# Editing a nanobody against a VOC domain-containing protein

The target is a VOC domain-containing protein from Solirubrobacterales.

Target sequence, possibly one domain of the protein: MTQTVFPCLTFSDAKASFDWLERALGAERLAVYEDEEGGVVHAELRIGNSTIMAGDERAGSRATPPGVSVVYVVVDDADAAYERARAAGAEVTEPVDQDYGSRDITVTDLDGNRWSLGTYRGAGEADG

Starting nanobody, numbered sequentially along the chain: QVQLVESGGGSVQAGGSLRLSCAASGVSSGNYILGWFRQAPGKQREFVAAISLSGGSTYYADSVKGRFTITRDNAKNTMYLQMDSLKPEDTAVYYCNAARIEDGFIPAHYWGQGTQVTVSS

Modelled complex:
Amino acid sequence: MTQTVFPCLTFSDAKASFDWLERALGAERLAVYEDEEGGVVHAELRIGNSTIMAGDERAGSRATPPGVSVVYVVVDDADAAYERARAAGAEVTEPVDQDYGSRDITVTDLDGNRWSLGTYRGAGEADG
Amino acid sequence: QVQLVESGGGSVQAGGSLRLSCAASGVSSGNYILGWFRQAPGKQREFVAAISLSGGSTYYADSVKGRFTITRDNAKNTMYLQMDSLKPEDTAVYYCNAARIEDGFIPAHYWGQGTQVTVSS
Repeated sequence: MTQTVFPCLTFSDAKASFDWLERALGAERLAVYEDEEGGVVHAELRIGNSTIMAGDERAGSRATPPGVSVVYVVVDDADAAYERARAAGAEVTEPVDQDYGSRDITVTDLDGNRWSLGTYRGAGEADG
Repeated sequence: QVQLVESGGGSVQAGGSLRLSCAASGVSSGNYILGWFRQAPGKQREFVAAISLSGGSTYYADSVKGRFTITRDNAKNTMYLQMDSLKPEDTAVYYCNAARIEDGFIPAHYWGQGTQVTVSS
């Protein structure tokens, strides 16, 4: 029930990426903290029923480079997700029915991170 | 040693205005960002606005953008939230917040006691 694992992603331009995530994936900005220069030092965004932590890439921090992440997101309707991403102009693959019973798309963000949206709900789910 | 004390809450009719204040002590040293959150009954506490310590940068939740203004008076160590064009859905307890982000990705949060804002139709 309560989320205990939070992906922590950095972006080359966090504000532009947040706009993109909202349009393409339906993300919701939950909190955004900016330094004096307007750089994002910490943000929290909801994607589906989960939260990610995000911010601008910063020299000298523990941040990983932008663009190296793959994030899997469970969705109820991969075709609706496809249409949203496509309407936003995002780089997105057409929905494909996988042999293991998942219908998936992959959306590539502004930094090259891949967001895999699919109906597979993990091996522990009876119908997933 | 961070202490945050809100004031200015109250009841107002839709379309009205209120100004919240937060006396903030213990935040003059360090990498603090000040802000406001609110919590309506039965809902999770949600972000409203944030302001950098010197006031150089502000950020607003979409639900309040254009209606609320966050400011700070450095001489008085006081942060304000001007709330205009209030709607019934703005009804909530409003919390003053200080977030310290030193060398980590995760902020340490400090909270005030909250002040009630009630907007009636």

Every structure here is computed, and every statement about binding is inferred from those models rather than measured.

## 1. S54->Y

With S54->Y, in the binder's CDR2 loop, the design is predicted to bind much more weakly than the start. S54 hydrogen-bonds to target E36 through both its backbone and its hydroxyl, while the tyrosine design has no reliable placement. Tyrosine carries its hydroxyl much farther out, probably too far to preserve this arrangement. The start remains the running best.

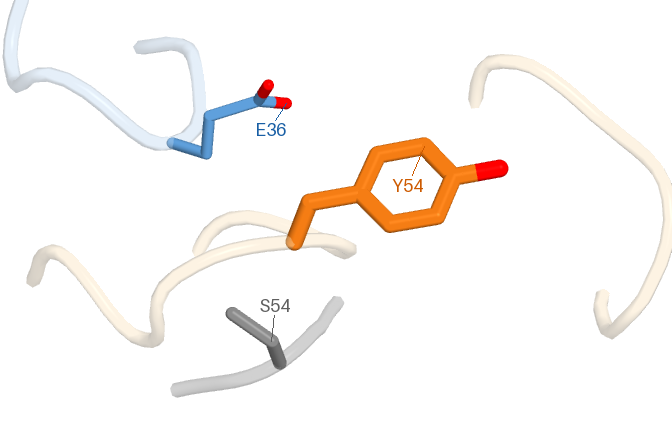
S54->Y beside target E36, with the old side chain in gray, the new one in orange and the target in blue. The close-ups each come from a single predicted structure, whose polar contacts are dashed; a bond that most other predictions lack is treated as absent in the text.

## 2. G56->V, Y59->T, I106->L

G56->V and Y59->T in CDR2, with I106->L in CDR3, are together predicted to be harmless but bring no gain. Binder G56 only grazes target E36, and valine finds no lasting contact. Y59 lies against target V32, whereas threonine touches V32 and E34 and hydrogen-bonds to the V32 backbone. Leucine, like isoleucine, gives target M53 a hydrophobic partner. These edits are not carried forward.

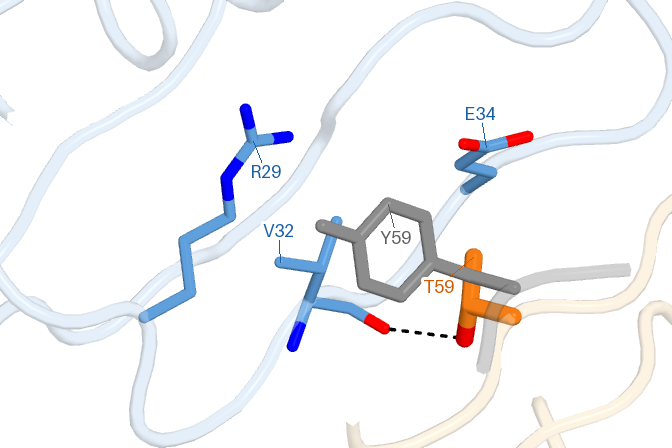
Y59->T with target R29, V32 and E34.

## 3. S52->R

The predicted effect of S52->R, in CDR2, is strongly negative. Serine rests against target E36 and hydrogen-bonds to it, but with arginine the binding geometry becomes uncertain. A positive charge might seem suited to this acidic loop, yet the long side chain may simply lack room.

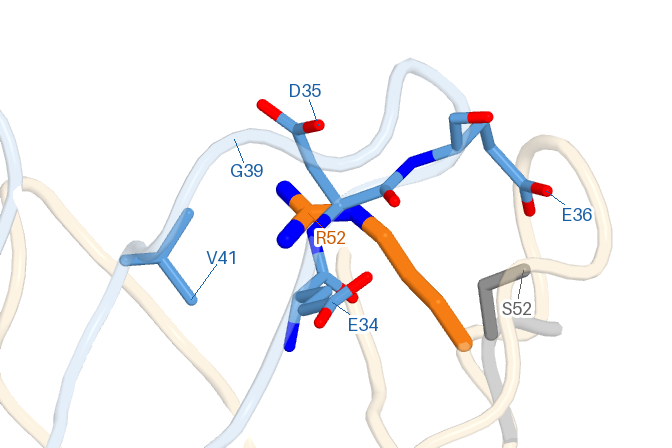
S52->R laid onto the running best's pose, near target E34, D35 and E36.

## 4. Y59->F, N97->Y, P107->F

Combining Y59->F in CDR2 with N97->Y and P107->F in CDR3 gives a far poorer predicted binder. In the running best, Y59 contacts target V32, N97 hydrogen-bonds to target Y33, and P107 sits against target H42. No convincing complex emerges after the edits. The new CDR3 rings could crowd the interface, but this design cannot separate the three effects.

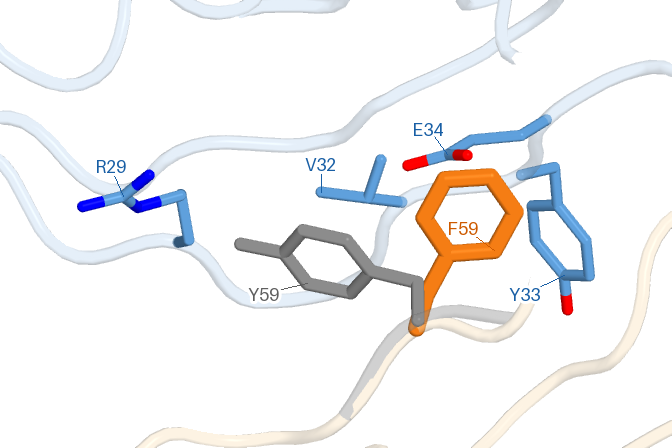
Y59->F overlaid on the running best's pose, with target R29, V32, Y33 and E34.

## 5. G55->Y, Y59->D, N97->G

After G55->Y, Y59->D and N97->G, the modelled interaction gets much weaker. Binder G55, in CDR2, originally just brushes target E36. Aspartate puts a charge where a ring met hydrophobic target V32, and glycine removes the side chain that bonded to target Y33. Any of these could matter, and the new model is too uncertain to say which.

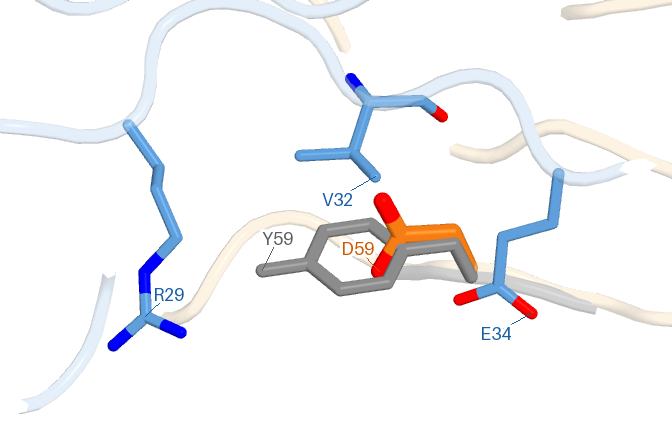
Y59->D superimposed on the running best's pose, beside target R29, V32 and E34.

## 6. P107->M

P107->M is predicted to be very harmful. The binder's proline leans on target H42, while the methionine design has no dependable fit. Proline restricts the backbone, so it may hold CDR3 in a shape that a flexible side chain cannot maintain.

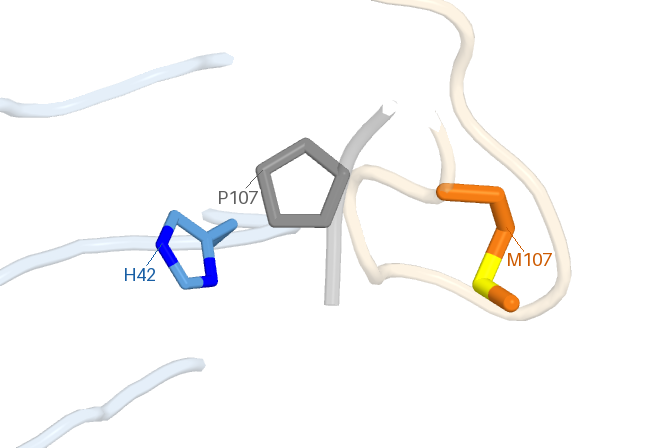
P107->M laid onto the running best's pose, next to target H42.

## 7. I33->L, S52->T, N97->Y

The design carrying I33->L, S52->T and N97->Y is predicted to bind far more weakly. Binder I33, in CDR1, touches target Y33 and E34, while S52 and N97 hydrogen-bond to target E36 and Y33, respectively. The replacements' contacts cannot be read reliably. The first two edits look conservative, but altered branching can upset a close fit, so the bulky tyrosine is not the only suspect.

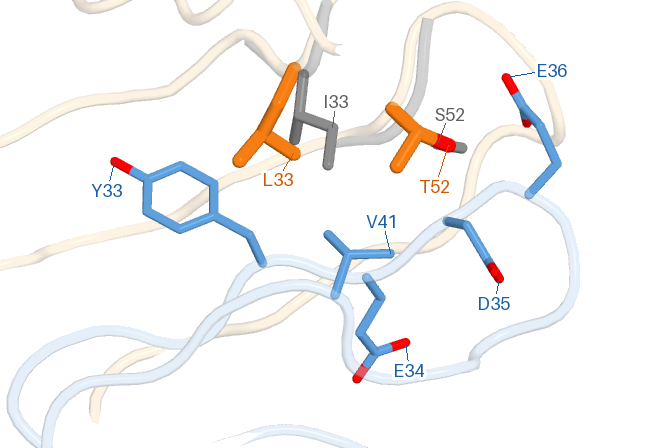
I33->L and S52->T overlaid on the running best's pose, with target Y33, E34 and E36.

## 8. I33->N, S54->G, G55->S

Together, I33->N, S54->G and G55->S have a large negative predicted effect. A polar amide replaces the hydrophobic side chain against target Y33, the S54 hydroxyl that bonded to target E36 disappears, and the neighbouring glycine gains a side chain. Each is a plausible reason why the nanobody no longer has a well-defined position.

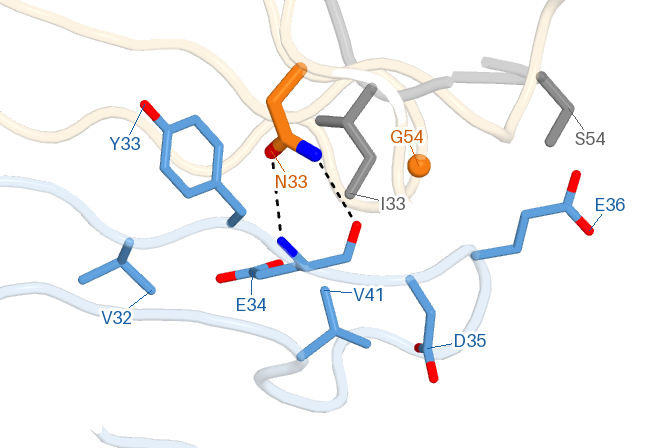
I33->N and S54->G near target Y33, E34 and E36.

## 9. G55->Y

On its own, G55->Y makes a much poorer predicted binder. Glycine's marginal contact with target E36 does not explain this, and the new design yields no trustworthy complex. CDR2 may need glycine's small size or backbone freedom here. This edit could be enough to account for design 5.

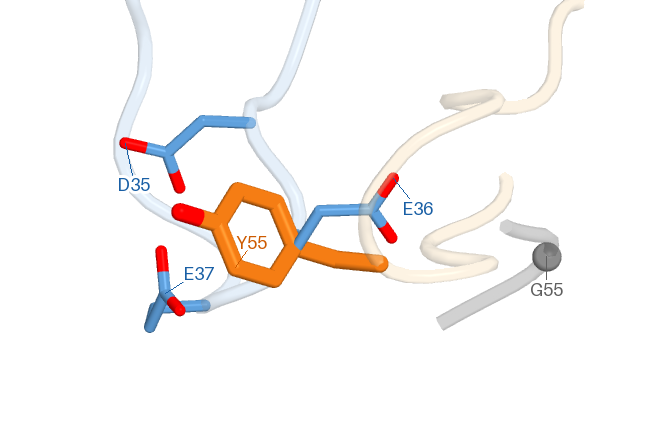
G55->Y superimposed on the running best's pose, near target D35, E36 and E37.

## 10. S28->T, I33->N, F105->R

With S28->T, I33->N and F105->R, the modelled interaction weakens sharply. Binder S28, in CDR1, has no stable contact to lose, and I33 meets target Y33. F105, in CDR3, nestles among target C8, T10, M53, A54 and G55 and makes a backbone hydrogen bond to target H42. Arginine seems ill suited to that largely nonpolar patch, although an unresolved complex with three edits cannot establish the cause.

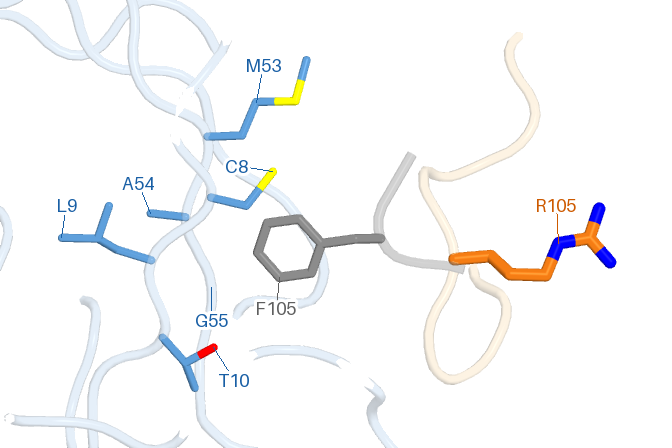
F105->R among target C8, T10, M53, A54 and G55.

## 11. L53->I, S54->Y, S57->P

The CDR2 edits L53->I, S54->Y and S57->P are predicted to be severely harmful as a set. Beforehand, L53 and S54 hydrogen-bond to target E36, and S57 to target E34. Afterwards, the binder's placement is doubtful. S54->Y already does heavy damage alone, so little can be concluded about the other two.

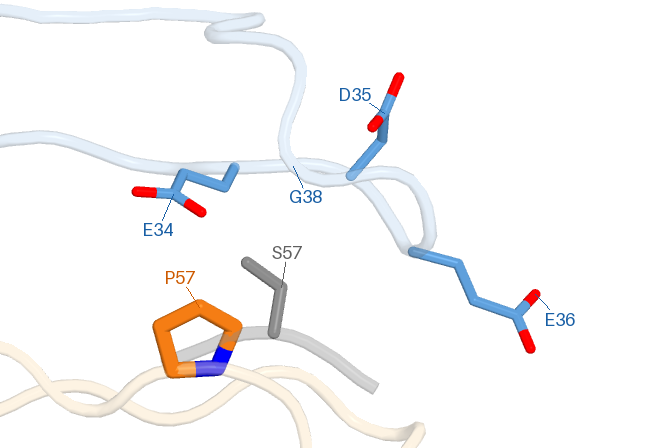
S57->P beside target E34, D35 and E36.

## 12. P107->F

With P107->F alone, the nanobody is predicted to bind much more weakly. Proline's contact with target H42 gives way to no clear arrangement, even though an aromatic ring could in principle stack on histidine. Together with design 6, this suggests that proline's compactness or rigidity matters more than added hydrophobic surface. The edit could also account for design 4.

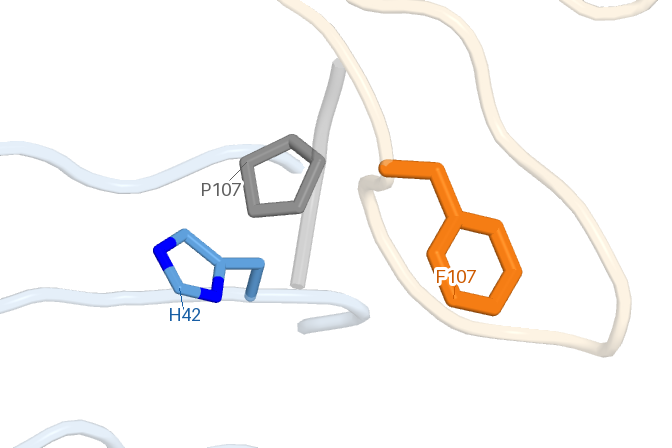
P107->F laid onto the running best's pose, beside target H42.

## 13. S52->N, G56->M, Y59->F

With S52->N, G56->M and Y59->F, the nanobody is predicted to bind more tightly. Binder N52 still rests on target E36 but trades serine's hydrogen bond for one to the backbone of target D35. M56 has no persistent contact. Where Y59 met only target V32, F59 spreads across R29, L30, A31 and V32, a stretch whose aliphatic groups plausibly suit a nonpolar ring.

Around target Y33, binder F47 gains a contact, while F37 and H109 lose theirs and N97 loses its hydrogen bond. This design alone cannot apportion the credit. All three edits enter the new running best.

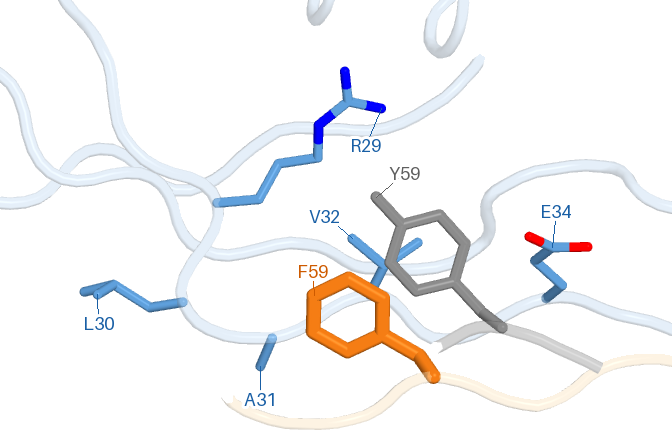
Y59->F with target R29, L30, A31 and V32.

## 14. F59->W

F59->W has a strongly negative predicted effect. Phenylalanine lies along target R29 to V32, but the tryptophan design cannot be placed with any assurance. The larger double ring probably exceeds the available space.

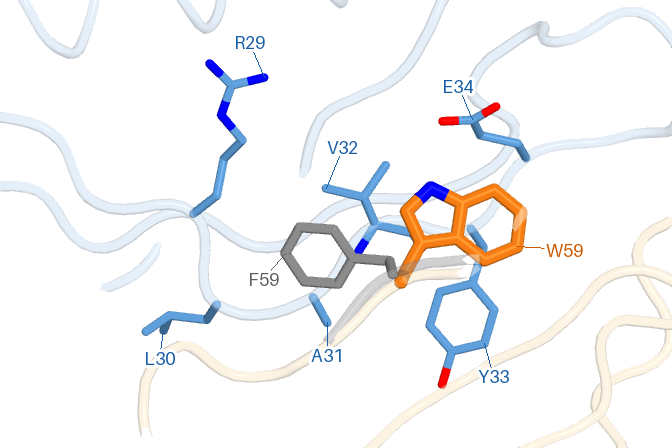
F59->W overlaid on the running best's pose, along target R29 to E34.

## 15. F59->Y

The reversion F59->Y makes the modelled interaction weaker. Tyrosine keeps its contacts with target R29 and V32 but loses L30 and A31, perhaps because its hydroxyl is awkward to bury there. This isolates position 59 and indicates that phenylalanine contributes to the gain in design 13. F59 stays.

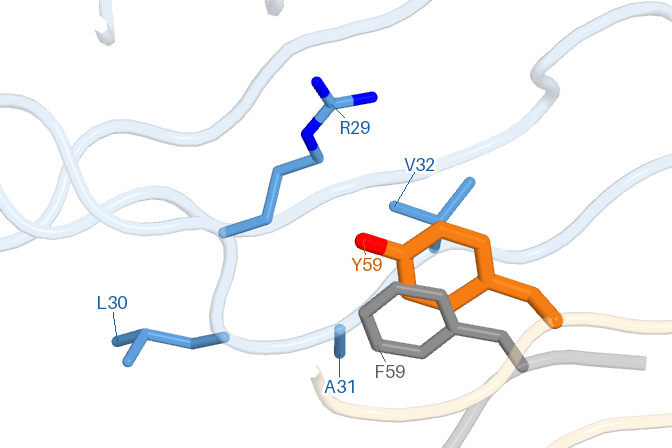
F59->Y beside target R29, L30, A31 and V32.

## 16. M56->G, F59->Y, F105->W

M56->G, F59->Y and F105->W produce a far poorer predicted binder. Binder M56 has no regular partner, and F59->Y already carries a cost. F105 occupies the patch around target C8 and M53, which in the running best also includes A63. Tryptophan may overfill it, but that edit is not isolated and the resulting geometry is unreliable.

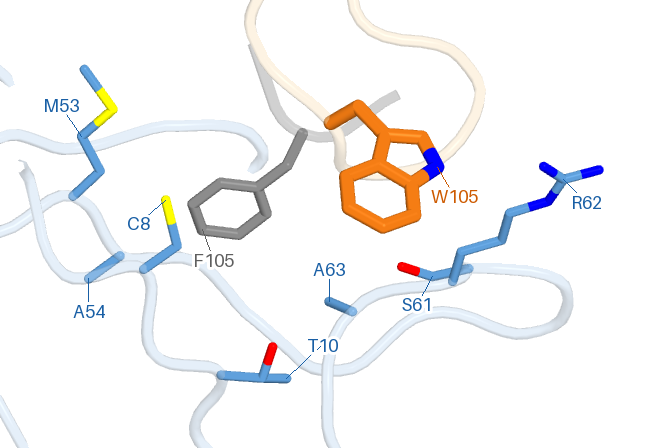
F105->W among target C8, T10, M53, A54 and A63.

## 17. I33->R, F59->Y, F105->Y

The combination of I33->R, F59->Y and F105->Y is predicted to be highly harmful. Besides restoring the less favorable Y59, it replaces a compact hydrophobic contact on target Y33 with a long charged side chain and adds a hydroxyl to the ring beside target M53. No credible complex remains to show which matters most.

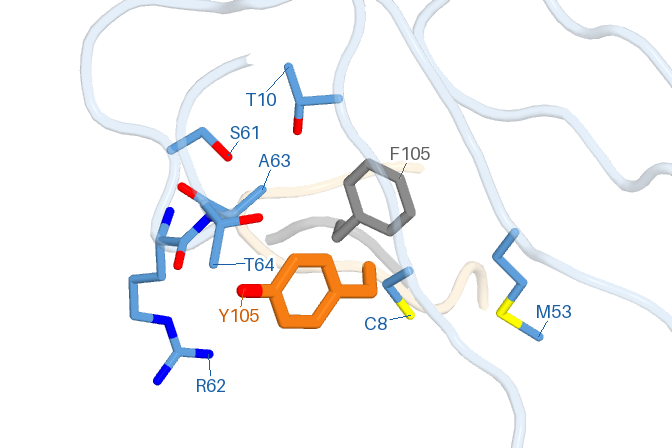
F105->Y near target C8, T10, M53 and A63.

## 18. S57->G

S57->G, in CDR2, is predicted to be helpful. Serine touches and hydrogen-bonds to target E34, whereas glycine hardly reaches it, so the contacts do not explain the gain. Extra backbone freedom may let the loop settle more comfortably. The edit joins the running best.

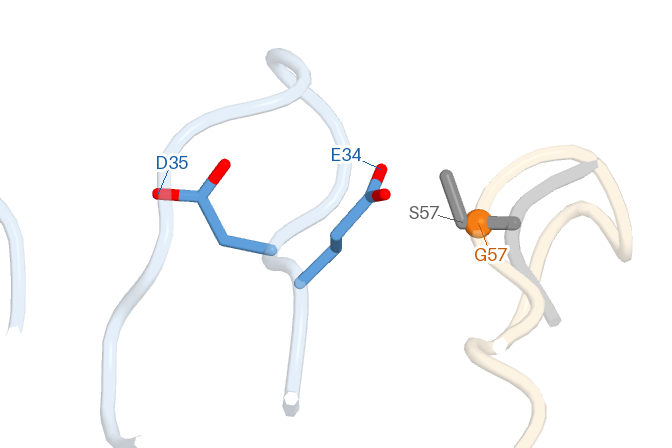
S57->G beside target E34 and D35.

## The best design

Design 18 is the best overall, carrying S52->N, G56->M, S57->G and Y59->F. It is predicted to bind much more tightly than the start, with moderate confidence in the modelled interface.

Final sequence: QVQLVESGGGSVQAGGSLRLSCAASGVSSGNYILGWFRQAPGKQREFVAAINLSGMGTFYADSVKGRFTITRDNAKNTMYLQMDSLKPEDTAVYYCNAARIEDGFIPAHYWGQGTQVTVSS

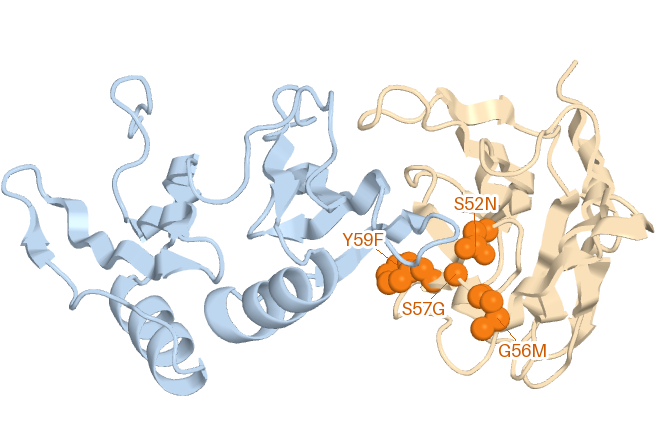
The final complex, with the target in pale blue, the binder in pale orange and the side chains that differ from the start as orange spheres.

## What this target wants from a binder

In CDR3, the predictions favor keeping F105 against target C8, M53, A54 and A63, although its replacements only appear alongside other edits. They also favor proline at 107, against target H42, and an aliphatic residue at 106, against target M53, where leucine appears tolerated. Binder I33, F47, A50, A99 and I101 give target Y33 a hydrophobic surround.

In CDR2, the favored side chains near the acidic target loop are small and polar. Binder N52 bonds to the backbone of target D35, while the L53 backbone and S54 engage target E36. Glycine is favored at 55 and 57 despite making little contact, and M56 has no demonstrated benefit of its own. At 59, phenylalanine suits target R29, A31 and V32 better than tyrosine and far better than tryptophan.

The predictions argue most directly against arginine at binder position 52, tyrosine at 54 or 55, tryptophan at 59, and methionine or phenylalanine at 107. More tentatively, they discourage polar or charged replacements at binder positions 33 and 105.